# Mutating a minibinder against lumazine-binding protein

The target is lumazine-binding protein from Pseudomonadota: MTQTQAVTALIDDYFNLAYEPKSRDFDTIFHPSCLIQWVDEGQLRTLSSQEYAALINGRQSPRSTGAPRDEAILSMAHVSDGLSTATVRVRIGNKLFNDHFVMHKIEGSWLIATKASAVVRTFD

The starting binder is: MKVEKETIDENGEFVIVRIPTEGYSKEEIEKLAKEQLEKYKKEYGEKYPDANAEYDKKRNQIKIVLEK

Backbone model:
Amino acid sequence: MTQTQAVTALIDDYFNLAYEPKSRDFDTIFHPSCLIQWVDEGQLRTLSSQEYAALINGRQSPRSTGAPRDEAILSMAHVSDGLSTATVRVRIGNKLFNDHFVMHKIEGSWLIATKASAVVRTFD
Amino acid sequence: MKVEKETIDENGEFVIVRIPTEGYSKEEIEKLAKEQLEKYKKEYGEKYPDANAEYDKKRNQIKIVLEK
């Protein structure tokens, strides 16, 4: 499996987790030390991996509400054999996000170690 | 073999094609992977000459990646 193949598989697992949390194991996607960040009202918000897992599991999933699915990989870069970044588009409920990922290969597995998110559209 | 419901990401740096394999035998998957790789090499291979196809059994799909 090439690095592009492996990183794409990880991102697709995230898309499925985001759409329906029961469909994937969070810990196979996000490293326990992962930080999830966005800006809210001019302030940088940060969640730990555990806090983000609780958020995902505590909300109504897009699948459960019948929300449309809209996702794509917008760019990908391989910084080294064990480090990649990507920008993706993903719809969660009525919001469309651009997410930027930092992903590391750790003990033979690729995991997300940073997710920086911005809302780029809100649907009515 | 007829392919339905594939998805394609193309962004100027790579092309990623995802082909579902649900209901196909191992022999059908191997044949489909070869056929679809050649199809996408013809379509995208001038711009993206580094092409590969892999079967992802865990995710039940053939994934074709073409890169510069």

All structures and binding effects described here are predicted by computation, not measured at the bench.

1. The template, meaning the best binder so far, begins as the starting sequence. What do p.Asp9Phe and p.Arg18His, in its first and second strands, do to it? The variant underperforms in silico. It has no reliable pose, so its contacts are unknown. Binder Asp9 originally hydrogen-bonds to the backbone of target Ile73, which phenylalanine's side chain cannot do, and binder Arg18 forms a salt bridge with target Asp12, for which the shorter, mostly neutral histidine is poorly suited. Either could matter.

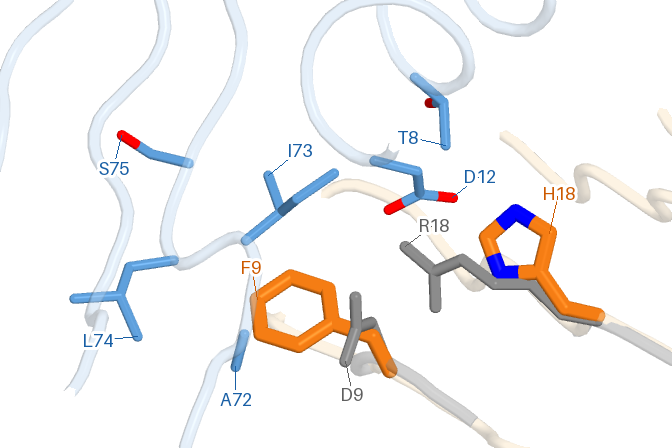
p.Asp9Phe and p.Arg18His overlaid on the template's pose near target Asp12 and Ile73, with old side chains gray, new ones orange and target residues blue. The close-ups each come from a single predicted structure, whose polar contacts are dashed; a bond that most other predictions lack is treated as absent in the text.

2. How does p.Asp9Tyr fare alone? It underperforms the template in silico, again without a dependable pose. In this setting, a bulky ring may be a poor substitute for the small aspartate lying against target Ala72 and Ile73.

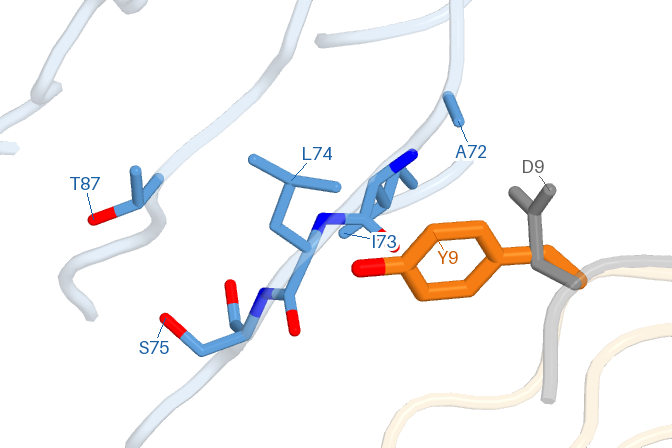
p.Asp9Tyr overlaid on the template's pose, beside target Ala72 to Ser75.

3. What follows from the loop mutations p.Glu13Gln and p.Arg59His? The pair outperforms by a wide margin in silico and becomes the template. Binder position 13 makes no lasting contact before or after. Binder His59 trades arginine's salt bridge with target Asp13 for hydrogen bonds to that residue's side chain and backbone and to target Arg24, while resting against target Ala9 and Asp12. Binder Lys58 also settles against target Asp13 and Arg24. A compact polar ring plausibly suits this mixed-charge patch, though the step does not separate the two mutations.

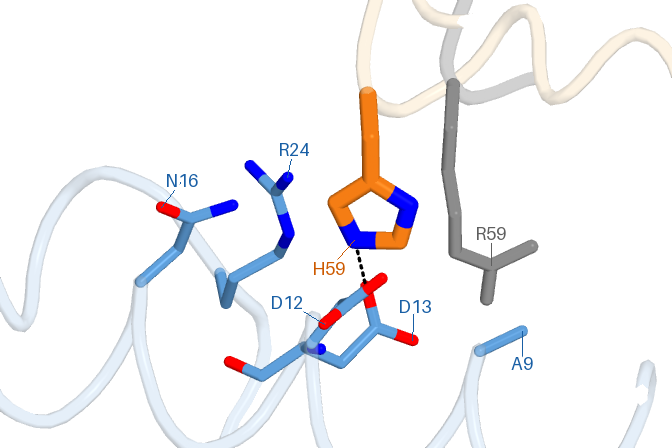
p.Arg59His among target Ala9, Asp12, Asp13 and Arg24.

4. And if the binder takes p.Thr7Phe in its first strand with p.His59Lys? In silico it underperforms badly, and cannot be placed with confidence. Binder Thr7 has no steady contact to lose, so suspicion falls on the hydrogen bonds of His59, which lysine may not reproduce. The new phenylalanine could also contribute.

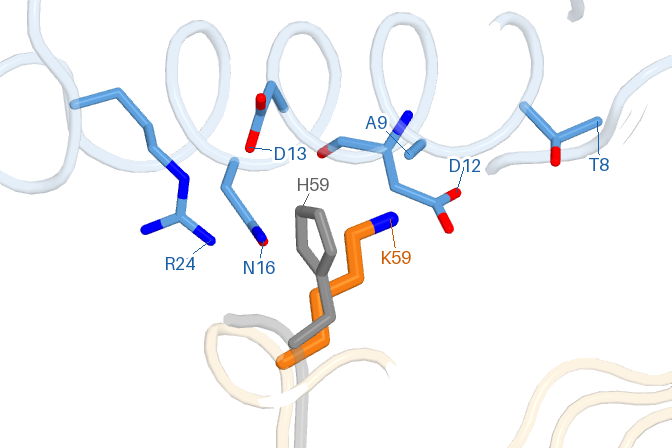
p.His59Lys overlaid on the template's pose, near target Asp12, Asp13 and Arg24.

5. What about p.Gln61Tyr, in the fourth strand? It performs on a par with the template in silico and is not kept. Both side chains hydrogen-bond to target Asp12, suggesting that a donor matters more here than size.

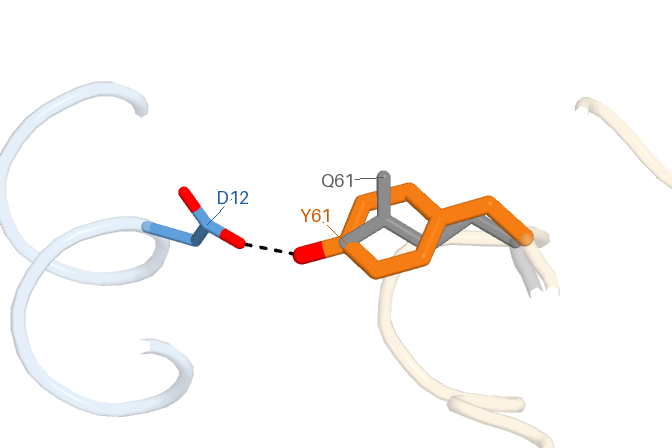
p.Gln61Tyr beside target Asp12.

6. How does p.Asp9Tyr do alongside p.His59Arg? This combination underperforms heavily in silico. No trustworthy pose emerges. Binder Asp9 now only grazes target Leu74 and Ser75, whereas His59 is well connected, but tyrosine has already been unfavorable alone, so arginine cannot be singled out.

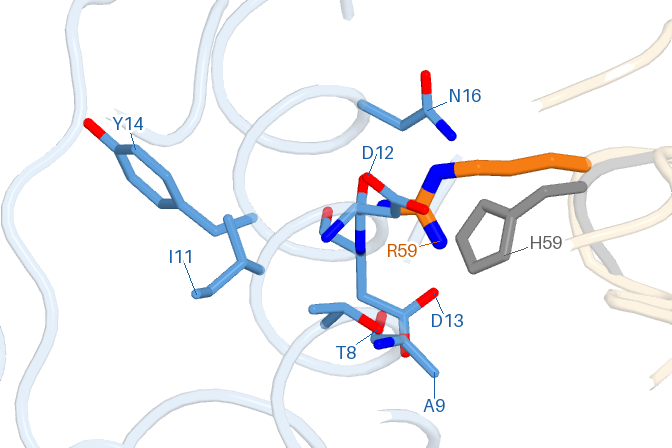
p.His59Arg overlaid on the template's pose, near target Ala9, Asp12 and Asp13.

7. What comes of p.Gln36Asn, in the binder's helix, with p.Val65Ala, in its fourth strand? The result strongly underperforms in silico. Position 36 stays out of steady contact, and Ala65 touches target Thr4 and Gln5 as valine does. Elsewhere, binder Gln61 loses its hydrogen bond to target Asp12, and binder His59 its bond to target Arg24. The contacts do not reveal which mutation is responsible.

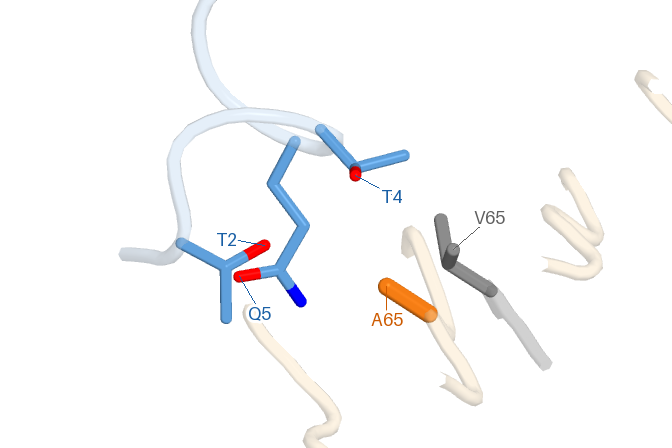
p.Val65Ala beside target Thr2, Thr4 and Gln5.

8. Does pairing p.Asp9Tyr with p.Gln61Tyr change the picture? The pair underperforms the template greatly in silico. Binder Tyr9 reaches target Ala72, Ile73 and the backbone of Glu71, and binder Tyr61 keeps the bond to target Asp12, while binder His59 lets go of target Arg24. Since p.Gln61Tyr alone is neutral, Tyr9 or the combination is the likelier cause, despite the added contacts.

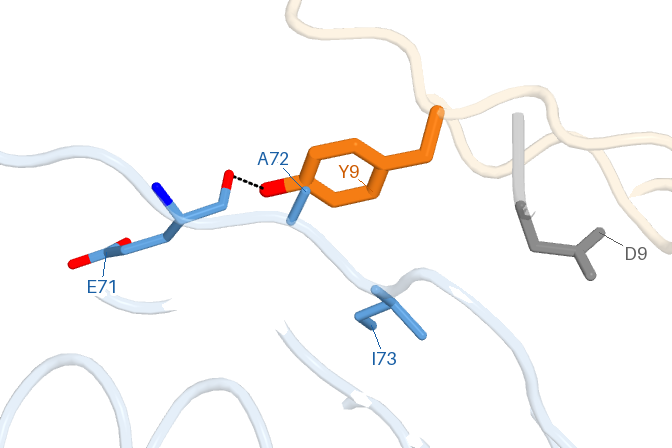
p.Asp9Tyr near target Glu71, Ala72 and Ile73, with the old binder overlaid on the new pose.

9. What is the effect of the strand mutations p.Ile16Val and p.Glu67Ile? They underperform sharply in silico, leaving the pose uncertain. Binder Ile16 only brushes target Thr8, Ile73 and Met76, and valine is shorter still. Isoleucine also cannot supply the hydrogen bond from binder Glu67 to target Thr4. Either change might loosen the interface.

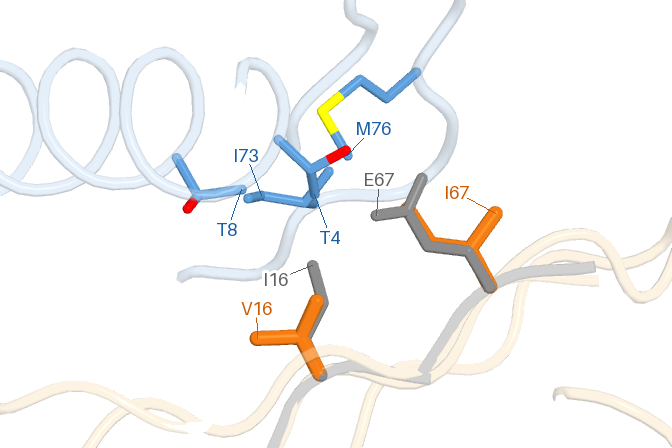
p.Glu67Ile and p.Ile16Val overlaid on the template's pose, near target Thr4, Thr8, Ile73 and Met76.

10. How do p.Lys58His, in a loop, and p.Lys63Tyr, in the fourth strand, compare with the template? They underperform it by a long way in silico. Binder positions 58 and 63 exchange salt bridges with target Asp13 and Asp12, respectively, for hydrogen bonds. His58 no longer lies against target Arg24, and Tyr63 leaves target Gln5, touching Thr8 and Ala9. Binder Asn52 and Glu54 also lose contacts with target Gln5, so the rings may disturb the fit along the target's helix.

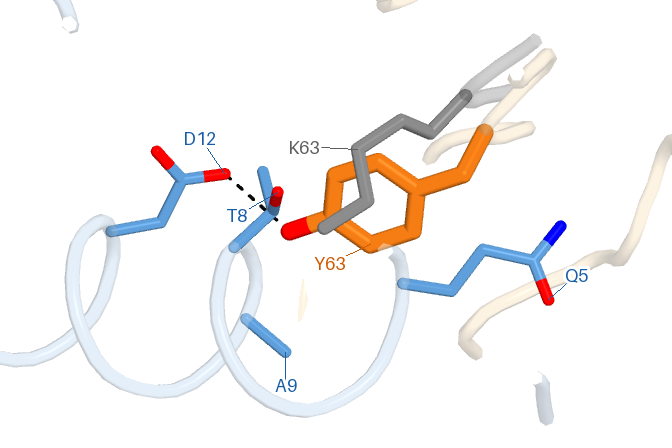
p.Lys63Tyr among target Gln5, Thr8, Ala9 and Asp12.

11. What does p.Arg18Lys do alone? It underperforms in silico. The salt bridge to target Asp12 survives, so the contacts do not explain the drop. Arginine's broad, flat guanidinium group may hold the carboxylate better than lysine's amine.

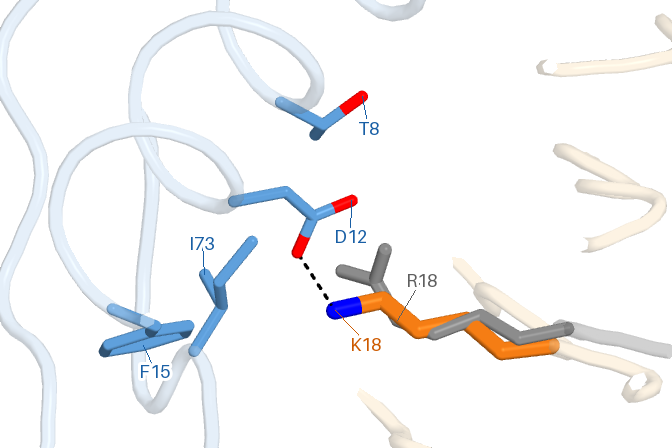
p.Arg18Lys near target Thr8, Asp12 and Ile73.

12. Where do the strand mutations p.Phe14Tyr and p.Glu67His lead? To a variant that underperforms severely in silico and lacks a credible pose. Binder Phe14 nestles against target Thr4, Met76 and His78, where an added hydroxyl may be hard to accommodate. Histidine at binder position 67 may also miss glutamate's bond to target Thr4.

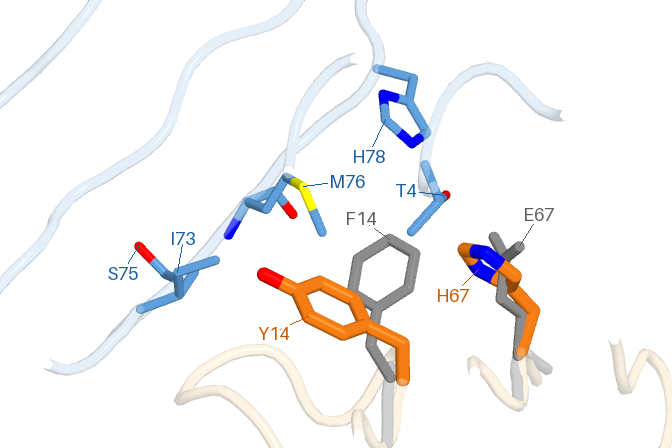
p.Phe14Tyr and p.Glu67His overlaid on the template's pose, near target Thr4, Met76 and His78.

13. What happens with p.Asn52Thr, in the third strand, and p.Lys58Asp? The template outperforms this variant in silico. Binder Thr52 preserves a hydrogen bond to target Gln5. Binder Asp58 makes a backbone hydrogen bond with target Arg24 but gives up lysine's packing and its salt bridge to target Asp13. Placing a negative charge near that aspartate is the more apparent liability.

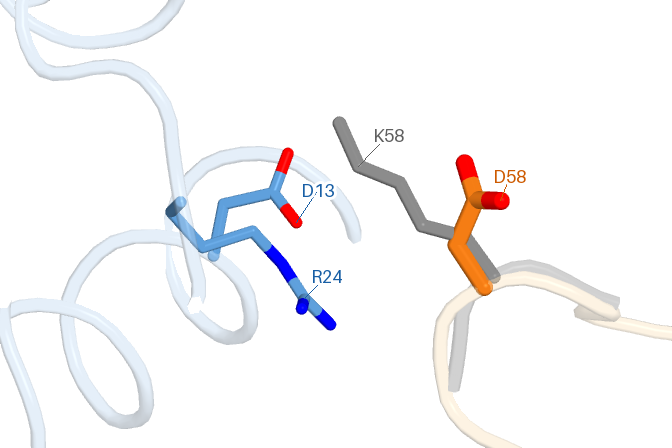
p.Lys58Asp beside target Asp13 and Arg24.

14. How does p.Arg18Lys behave with p.Glu67Asn? Together they underperform markedly in silico, with no secure pose. The drop exceeds that of p.Arg18Lys alone, suggesting an added cost at binder position 67, where asparagine may be too short to reach target Thr4.

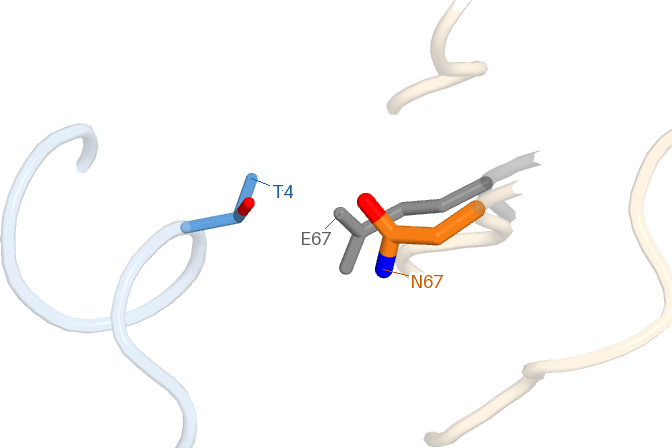
p.Glu67Asn beside target Thr4.

15. What does p.Asp9Tyr give in the company of p.Lys63Met? The variant outperforms in silico and is the new template. Binder Met63 gives up lysine's salt bridge to target Asp12 and its hydrogen bonds, but still lies along target Gln5 and Thr8, as a flexible nonpolar chain can. Binder Tyr9 rests on target Ile73 and Ser75, and both it and binder Asn11 hydrogen-bond to the backbone of target Met76. Binder Ile16 gains contact with target Thr4 and Met76. Given tyrosine's earlier results, methionine may permit a fit that accommodates it, though p.Lys63Met is not tested alone.

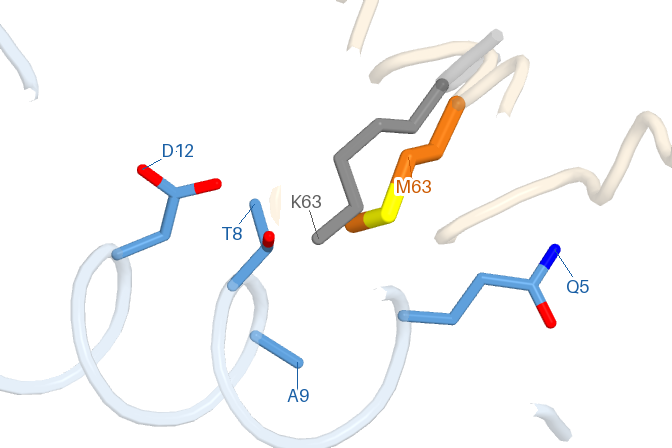
p.Lys63Met among target Gln5, Thr8, Ala9 and Asp12.

16. What of the loop mutations p.Asn11Tyr and p.Lys58Asp? In silico the pair underperforms drastically, and its placement is unresolved. It puts at risk both the bond from binder Asn11 to the backbone of target Met76 and the salt bridge from binder Lys58 to target Asp13. The latter echoes step 13, but neither mutation is isolated.

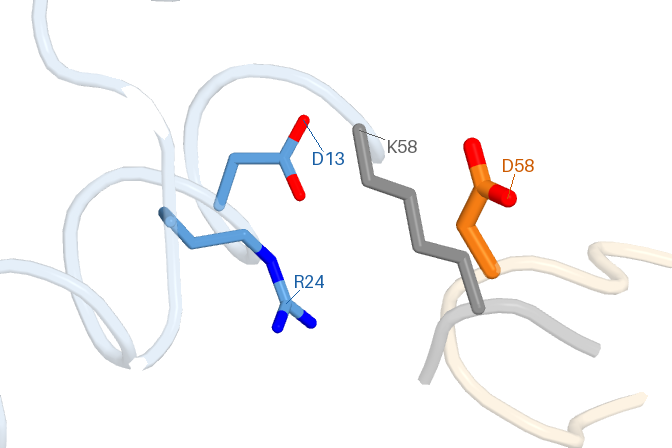
p.Lys58Asp beside target Asp13 and Arg24.

17. How does p.Val65Ala fare by itself on the current template? It outperforms in silico and is carried forward. Binder Ala65 still touches target Thr4 and Gln5, while binder Asn52 gains contact with target Thr2 and a backbone hydrogen bond with Gln5. The smaller side chain may let the sheet sit closer to the start of the target's helix. Similar gains appear in step 7, so that loss probably reflects p.Gln36Asn or the different template.

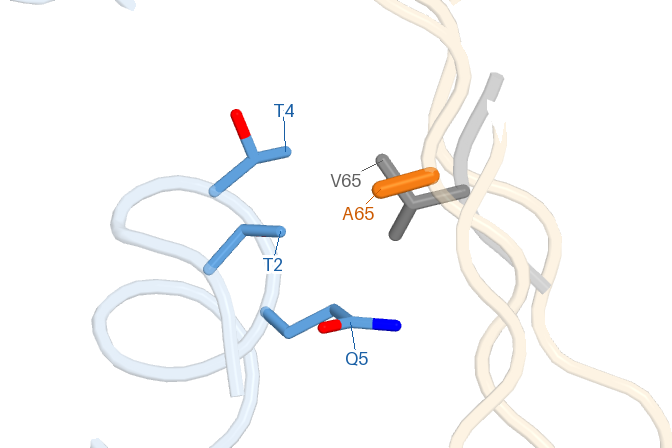
p.Val65Ala near target Thr2, Thr4 and Gln5.

18. What results from p.His59Arg with neighboring p.Asn60Asp? The variant roughly matches the template in silico, and the template stays. Binder Arg59 forms a salt bridge with target Asp13 and bonds to the backbone of target Ala9, while binder Lys58 loses some contact with target Asp13 and Arg24. Position 60 has no steady contact either way. Gains and losses seem to cancel, so histidine is not indispensable in this setting.

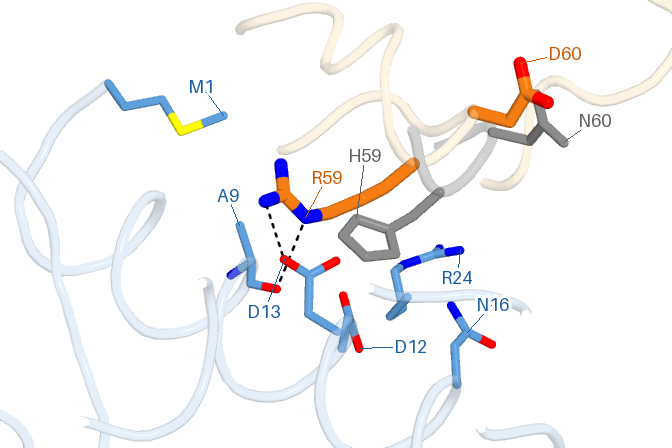
p.His59Arg and p.Asn60Asp near target Ala9, Asp13 and Arg24.

19. What do p.Glu10Gln, in the first strand, and p.Arg18Lys produce? A binder that underperforms in silico. Its Gln10 merely skims target Ile73, and its Lys18 keeps the salt bridge to target Asp12 but loses arginine's contact with target Thr8 and Ile73. The pose shifts: binder Tyr9 moves to target Thr8 and Asp12, and both it and binder Asn11 release the backbone of target Met76. As in step 11, charge alone seems not to replace arginine.

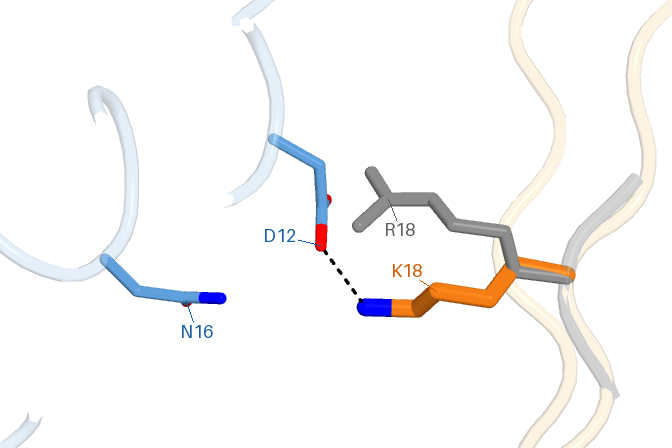
p.Arg18Lys near target Asp12 and Asn16, with the old binder overlaid on the new pose.

The best design is the template from step 17, carrying p.Asp9Tyr, p.Glu13Gln, p.Arg59His, p.Lys63Met and p.Val65Ala. It far outperforms the starting binder in silico, with a confidently predicted interface.

Its sequence is: MKVEKETIYENGQFVIVRIPTEGYSKEEIEKLAKEQLEKYKKEYGEKYPDANAEYDKKHNQIMIALEK

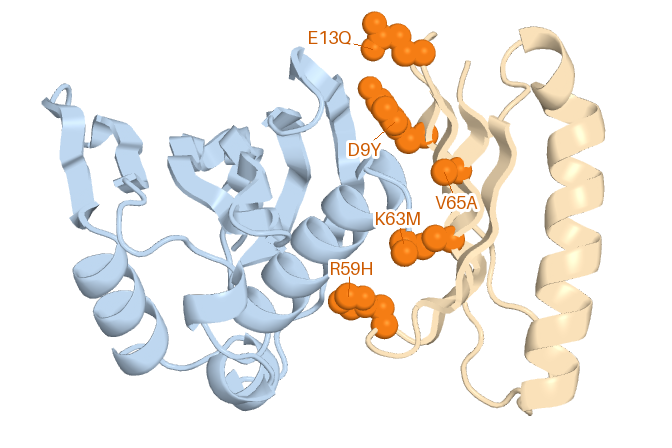
The whole final complex, with the target pale blue, the binder pale orange and side chains that differ from the start as orange spheres.

Against the target's acidic Asp12 and Asp13, the predictions favor arginine at binder position 18, lysine at 58, and hydrogen-bond donors at 59 and 61. Histidine serves at 59, as does arginine alongside Asp60. Along target Thr4, Gln5 and Thr8, they favor modest nonpolar binder side chains, Ile16, Met63 and, in that company, Ala65, with Glu67 bonding to the target's Thr2 and Thr4. Around target Met76, they favor keeping binder Phe14 for packing and Asn11 for a hydrogen bond to the target's backbone, joined by Tyr9, which helps form a better design only when paired with Met63.

The predictions disfavor lysine at binder position 18 and tyrosine at 9 while Lys63 remains. On the weaker evidence of paired mutations, they also argue against an acid at 58, a ring at 63, and replacing Asn11, Phe14 or Glu67.